Designing a nanobody against a bacterial CENP-V/GFA domain-containing protein

The target, a CENP-V/GFA domain-containing protein: MLTGGCLCGDIRYEAGAGAMHQSACHCSMCRRASGAPFVAWFSVPRANFRWLQGQPATYVSSEHGKRSFCPRCGTQLMFKDDRYADEVDLTTCSLDEPGRFAPQSHIYTATQVEWVRLADGLPRYAGSRDAVSAGA

The starting nanobody, numbered sequentially along its chain: QVQLQESGGGLVQAGGSLRLSCAASGYTSSSYDFGWYRQAPGKEREFVAAIDLGGGTYYADSVKGRFTISRDNAKNTVYLQMNSLKPEDTAVYYCAAYEPHHDREDYWGQGTQVTVSS

Predicted starting complex, target first:
Amino acid sequence: MLTGGCLCGDIRYEAGAGAMHQSACHCSMCRRASGAPFVAWFSVPRANFRWLQGQPATYVSSEHGKRSFCPRCGTQLMFKDDRYADEVDLTTCSLDEPGRFAPQSHIYTATQVEWVRLADGLPRYAGSRDAVSAGA
Amino acid sequence: QVQLQESGGGLVQAGGSLRLSCAASGYTSSSYDFGWYRQAPGKEREFVAAIDLGGGTYYADSVKGRFTISRDNAKNTVYLQMNSLKPEDTAVYYCAAYEPHHDREDYWGQGTQVTVSS
């Protein structure tokens, strides 16, 4: 059972075992939402996720995408794509123990910040992880 | 479903210029990032340029200073201005569209041939 939450402690969650799709996202929305050059994510089945404490705010970031964050401290916590309602994405660094869930790939490297140097040997996808490899 | 149509390819002498266009349709108001990719015969498709929702632009090192990506949101069209063309720029050029962070689907055009003669 995984646990995590926001910086100020108002929002707490738990997620069941079976983390999937551990990736570092370089897309422009993730960068602007976090103020970081990329954001590590992992997915869990929605049935394995629950908020333990507090209620995040939600921002509709695109036609299908919603981003949930702490309204007090701003910590980005969750992304949901309404076309894939059975999964939720969680920010890896909002976990209490983020070191257990390293990224297994980089996604959206087409918009990677130029001064970011990647040397981890992980697969790189210019767009989504299901995209044809294009210059990774 | 998003559809992308490239145009503007052709034969050009080294040192010349071409402007590629990518017309996007089949969506209502989704915000997408766009990219240009190219594939030469016998090689893997490679990244050329991207433009994000905020107008930020991104280029492969091999094309920096020669190529410029832009978008016209009123026309739902993305452009690639290619200057100072070299024979190694010869490839089929593809337009791509991404919903940022949406980890499942990218959309691709059919491609347009660019041939640069010496």

All structures and outcomes here were predicted by a computer model, and none was tested experimentally.

Trial 1. The swap S30A removed a hydroxyl from a CDR1 residue that had no stable contact with the target. Predicted affinity was essentially unchanged, and the starting design remained the parent sequence, the best so far. Alanine made no stable contact either, which probably explains the indifference.

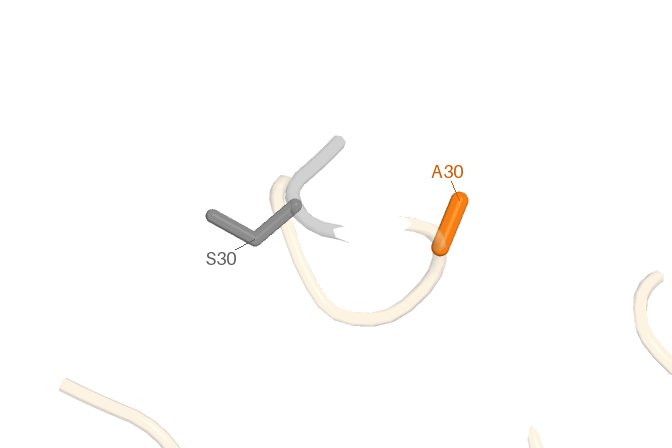
S30A is shown with the old binder laid onto the new pose, the old side chain gray and the new orange; target residues, blue in close-ups, are too distant to appear. Throughout, dashed lines are the polar contacts of just the one model drawn; the description keeps to bonds found in a majority of the models.

Trial 2. Y98L and H101P changed CDR3, where Y98 lay against target Y108, and H101 sat among target C25, C30, W41 and F79 while hydrogen-bonding to D89. The pair was predicted to bind more tightly and entered the parent sequence. Both new residues kept the packing, although the D89 bond went, as did binder E99's salt bridge to target R83. Framework Y37 gained contact with target V132 and a hydrogen bond to the A126 backbone. Nonpolar side chains may suit these largely hydrophobic surfaces, but neither swap was tested alone.

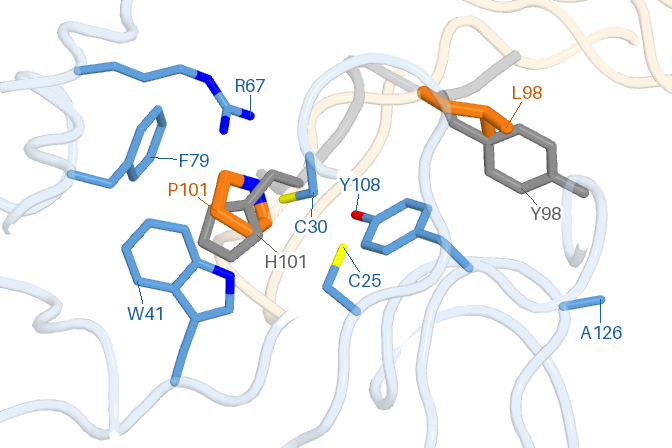
H101P and Y98L are shown with target C25, C30, W41, F79 and Y108.

Trial 3. D52I and L53I in CDR2 came with D103N in CDR3. D52 had touched target S28 and formed a salt bridge with R31, L53 had touched target M29, and D103 had touched target I107 and formed a salt bridge with R129. Predicted affinity was much lower, so the parent sequence stood. I52 and N103 still made contact, but both salt bridges vanished and I53 left M29. Removing the acidic partners of two arginines was a plausible cause.

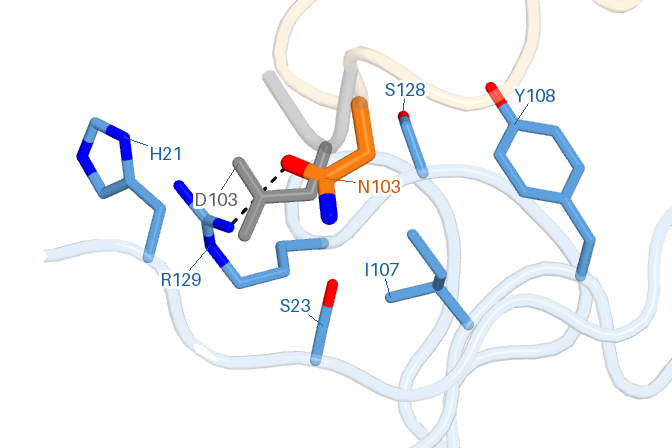
D103N is shown with target I107, S128 and R129.

Trial 4. G54F put an aromatic ring on a CDR2 glycine that only grazed target R32. The swap was expected to help and was carried forward. F54 rested against target S28 and R32, suggesting that the ring covered surface glycine could not reach.

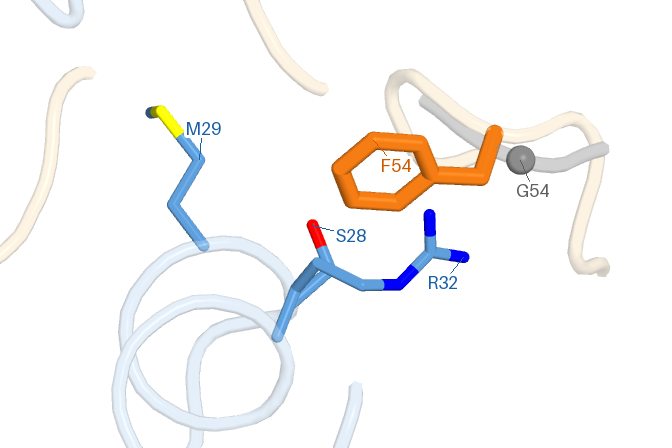
G54F is shown with target S28, M29 and R32.

Trial 5. D103P replaced the CDR3 aspartate that touched target I107 and held R129 by both charge and a backbone hydrogen bond. This variant was predicted to bind more weakly and was dropped. Proline traded those contacts for a backbone bond to target S128. Its lack of both a charge and an amide hydrogen probably made it a poor partner for R129.

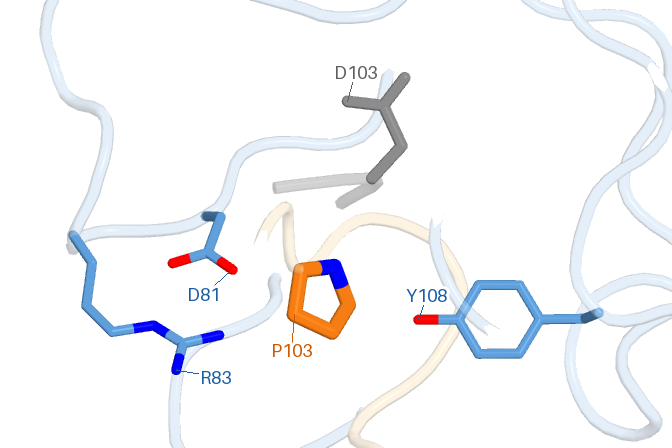
D103P is shown with target D81, R83 and Y108, the old binder laid onto the new pose.

Trial 6. D103P returned alongside T28S in CDR1 and E105G in CDR3. T28 had no stable contact, D103 paired with target R129, and E105 hydrogen-bonded to target Y84. The combination was expected to hurt greatly and was discarded. P103 kept a backbone bond to R129 without the salt bridge, G105 bonded through its backbone to target R83, and binder D52 lost its salt bridge to target R31. Lost charge pairing and altered loop flexibility may both have contributed.

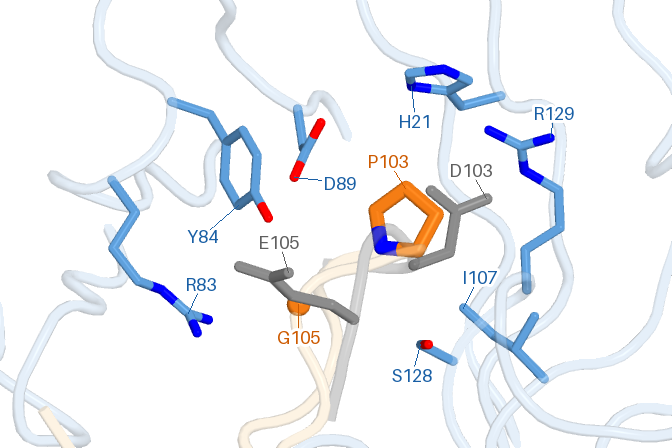
D103P and E105G are shown with target H21, R83, Y84 and R129.

Trial 7. S31T in CDR1 accompanied P100G and H102S in CDR3. S31 had no lasting contact, and P100 touched target C27 and Y108. H102 lay against target D81 and Y84 and hydrogen-bonded to E87. By the model, this design was more likely to bind, and it became the parent sequence. T31 brushed target M29, the G100 backbone bonded to target R67, and S102 hydrogen-bonded to D81 while retaining the backbone bond to Y108. Smaller residues may have let the loop settle against polar partners, though no single swap can be credited.

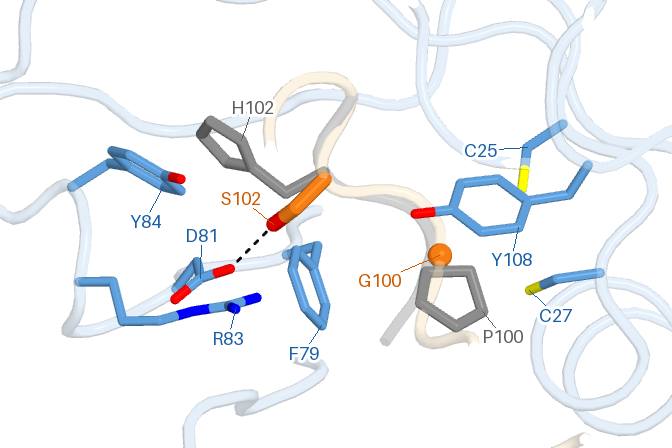
H102S and P100G are shown with target C27, D81, Y84 and Y108.

Trial 8. Y58V shortened a CDR2 residue that hydrogen-bonded to target R31 and covered A110 and T111. Predicted affinity fell sharply, and tyrosine stayed. Valine reached only A110, and framework K64 lost its salt bridge to target E114. The site appeared to need tyrosine's reach and polar tip.

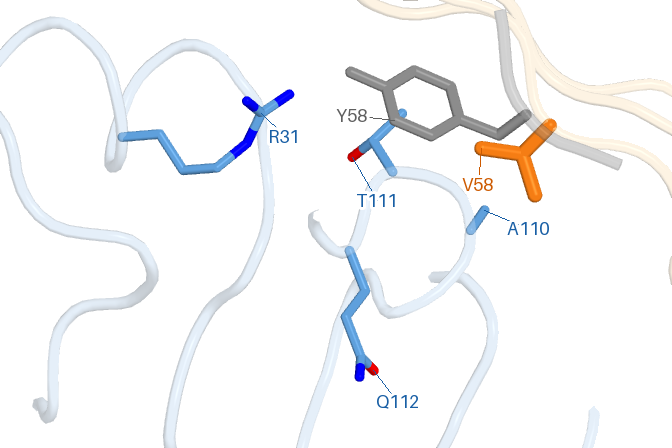
Y58V is shown with target R31, A110 and T111.

Trial 9. Y58V was combined with Y27P in CDR1 and E105W in CDR3. Y58 held target R31, Y27 grazed target E63, and E105 now only skimmed target R83, Y84, Y108 and S128. The trio was predicted to bind far more weakly and was not kept. P27 settled against E63 and W105 against Y84, but the R31 hydrogen bond and the E114 salt bridge disappeared again. The added packing apparently could not offset Y58V.

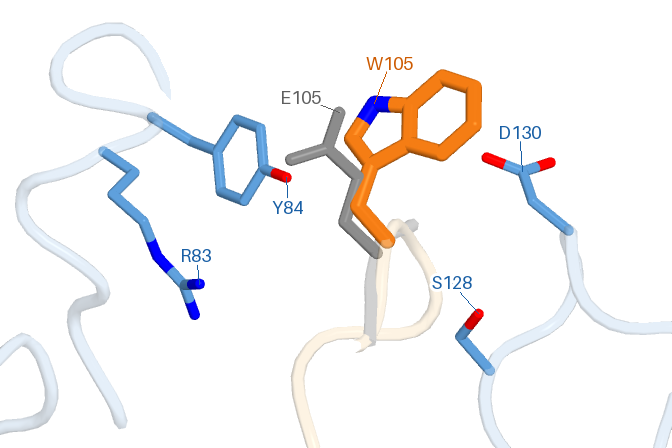
E105W is shown with target R83, Y84, S128 and D130.

Trial 10. D52S, D103S and D106S removed acids from CDR2 and CDR3. D52 and D103 paired with target R31 and R129 respectively, while D106 hydrogen-bonded to target Y108 and S128. The swaps were predicted to diminish binding and were set aside. S103 still hydrogen-bonded to R129, but S52 and S106 made only faint contact, and framework Y37 came away from target A126 and V132. Short, neutral serines were probably poor substitutes for the carboxylates.

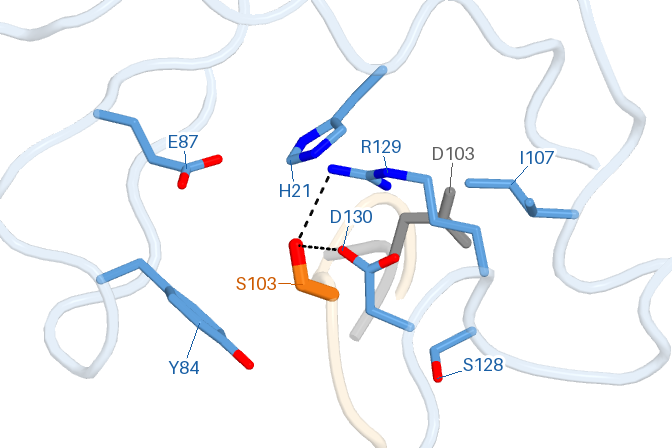
D103S is shown with target Y84, S128, R129 and D130.

Trial 11. D103F placed a hydrophobic ring where the CDR3 aspartate met target I107 and R129. Predicted affinity was lower, leaving the parent sequence in place. Phenylalanine leaned on target H21 and R129 without the hydrogen bond or salt bridge. Every replacement tried here lost that bridge, which suggests that the charge mattered.

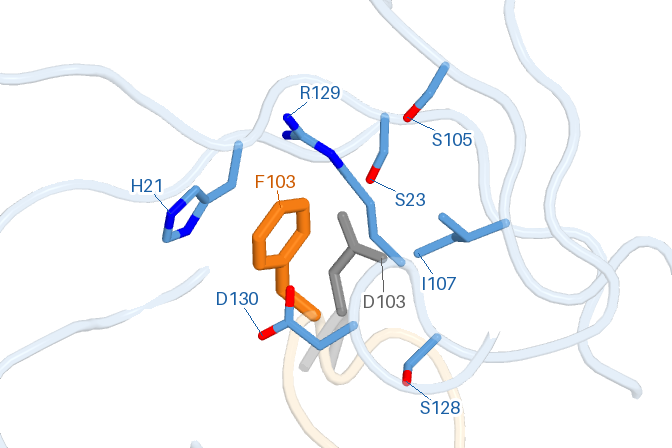
D103F is shown with target H21, I107 and R129.

Trial 12. D33E, L53V and D106A changed one residue in each CDR. D33 hydrogen-bonded to target S28, L53 touched target M29, and D106 bonded to target Y108 and S128. The model made this variant less likely to bind, and it was dropped. E33 and V53 preserved their contacts, whereas A106 had only a backbone bond to target D130. Losing the D106 side chain was therefore the likeliest cause, though it was not isolated.

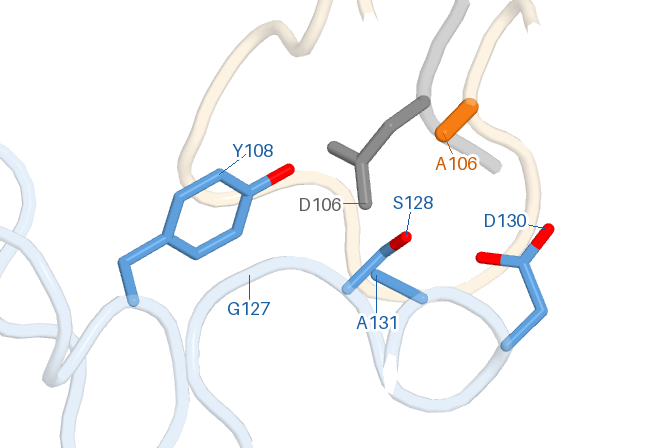
D106A is shown with target Y108, S128 and D130.

Trial 13. Y58F in CDR2 joined S102G and R104P in CDR3. Y58 and S102 hydrogen-bonded to target R31 and D81 respectively, and R104 touched target Y84 and formed a salt bridge with E87. These swaps were expected to hurt badly and were not adopted. Packing at 58 and 104 survived and the P104 backbone bonded to target S128, but the links to R31, D81 and E87 went. Shape without the polar groups seemed insufficient.

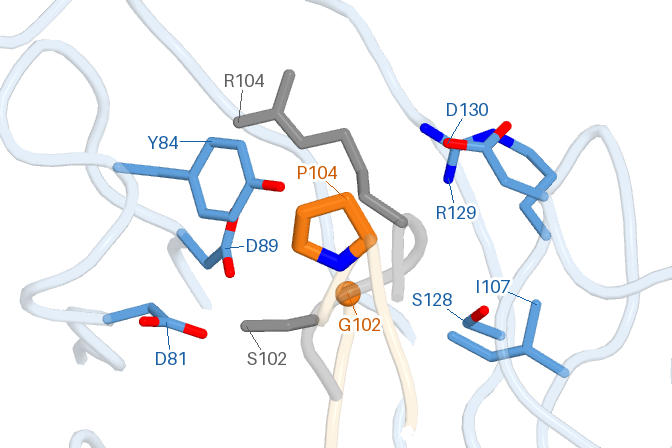
R104P and S102G are shown with target D81, Y84, D89, I107 and S128.

Trial 14. D33E, Y58T and R104L altered the binder's partners for target S28, R31 and E87, respectively. Much weaker binding was predicted, and the parent sequence stood. E33 added contact with target T111, T58 bonded to the target A110 backbone, and L104 lay against target R83 and Y84. These gains probably failed to repay the lost R31 hydrogen bond and E87 salt bridge.

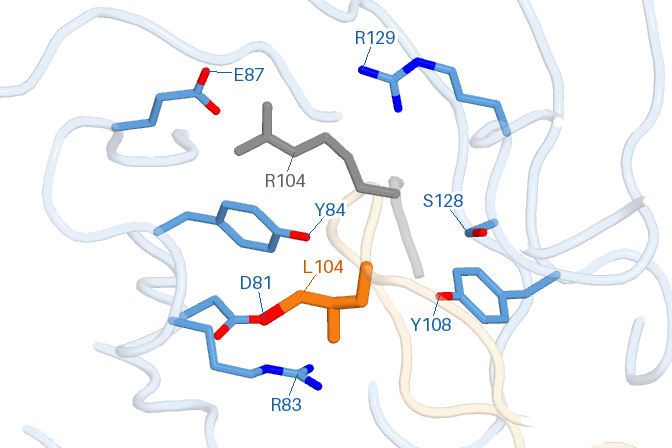
R104L is shown with target R83, Y84, E87 and S128.

Trial 15. L98I, E99N and D106S all fell in CDR3, at residues contacting target Y108. E99 also hydrogen-bonded to target S62 and had regained its salt bridge with R83, while D106 held target S128. The set was predicted to diminish binding greatly and was discarded. I98 kept its packing, but N99 retained only the S62 bond and S106 had no stable contact, pointing to the lost acids as the likely cause.

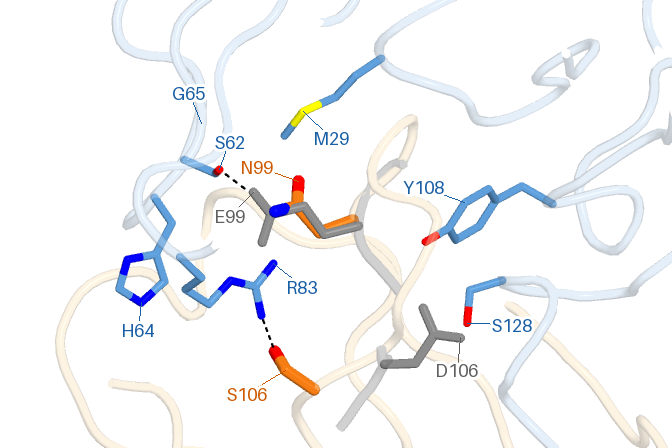
E99N and D106S are shown with target S62, R83, Y108 and S128.

The best design came from trial 7 and carried S31T, G54F, Y98L, P100G, H101P and H102S. It was predicted to bind far more tightly than the start, with a confidently modelled interface.

Its sequence: QVQLQESGGGLVQAGGSLRLSCAASGYTSSTYDFGWYRQAPGKEREFVAAIDLFGGTYYADSVKGRFTISRDNAKNTVYLQMNSLKPEDTAVYYCAALEGPSDREDYWGQGTQVTVSS

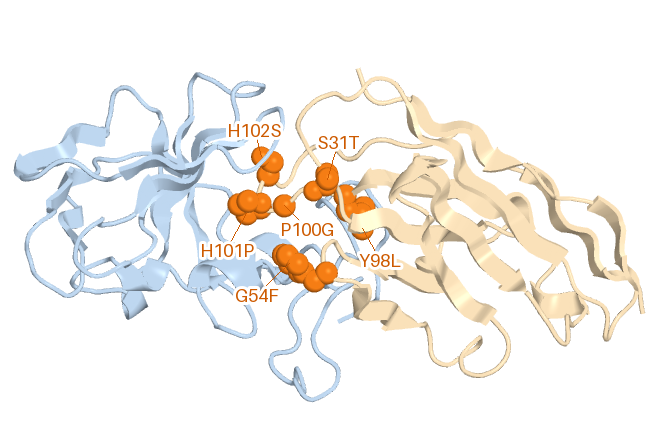
The final complex is shown with the target pale blue, the binder pale orange and side chains that differ from the start as orange spheres.

The predictions favored a binder that matched the target's charges: D52, E99 and D103 opposite target R31, R83 and R129, and R104 and K64 opposite target E87 and E114. They also favored tyrosine at 58, spanning target R31, A110 and T111, and aspartate at 106, bonding to target Y108 and S128. Nonpolar side chains suited other patches, with F54 against target S28 and R32, L98 against target Y108, and P101 among target C25, C30, W41 and F79, flanked by small residues at binder positions 100 and 102. Single swaps supported F54, Y58 and D103; the other preferences were inferred from combined swaps or contacts. By these predictions, the changes to avoid were shortening Y58, neutralizing the interface acids, and trading a salt bridge or the R31 hydrogen bond for extra packing.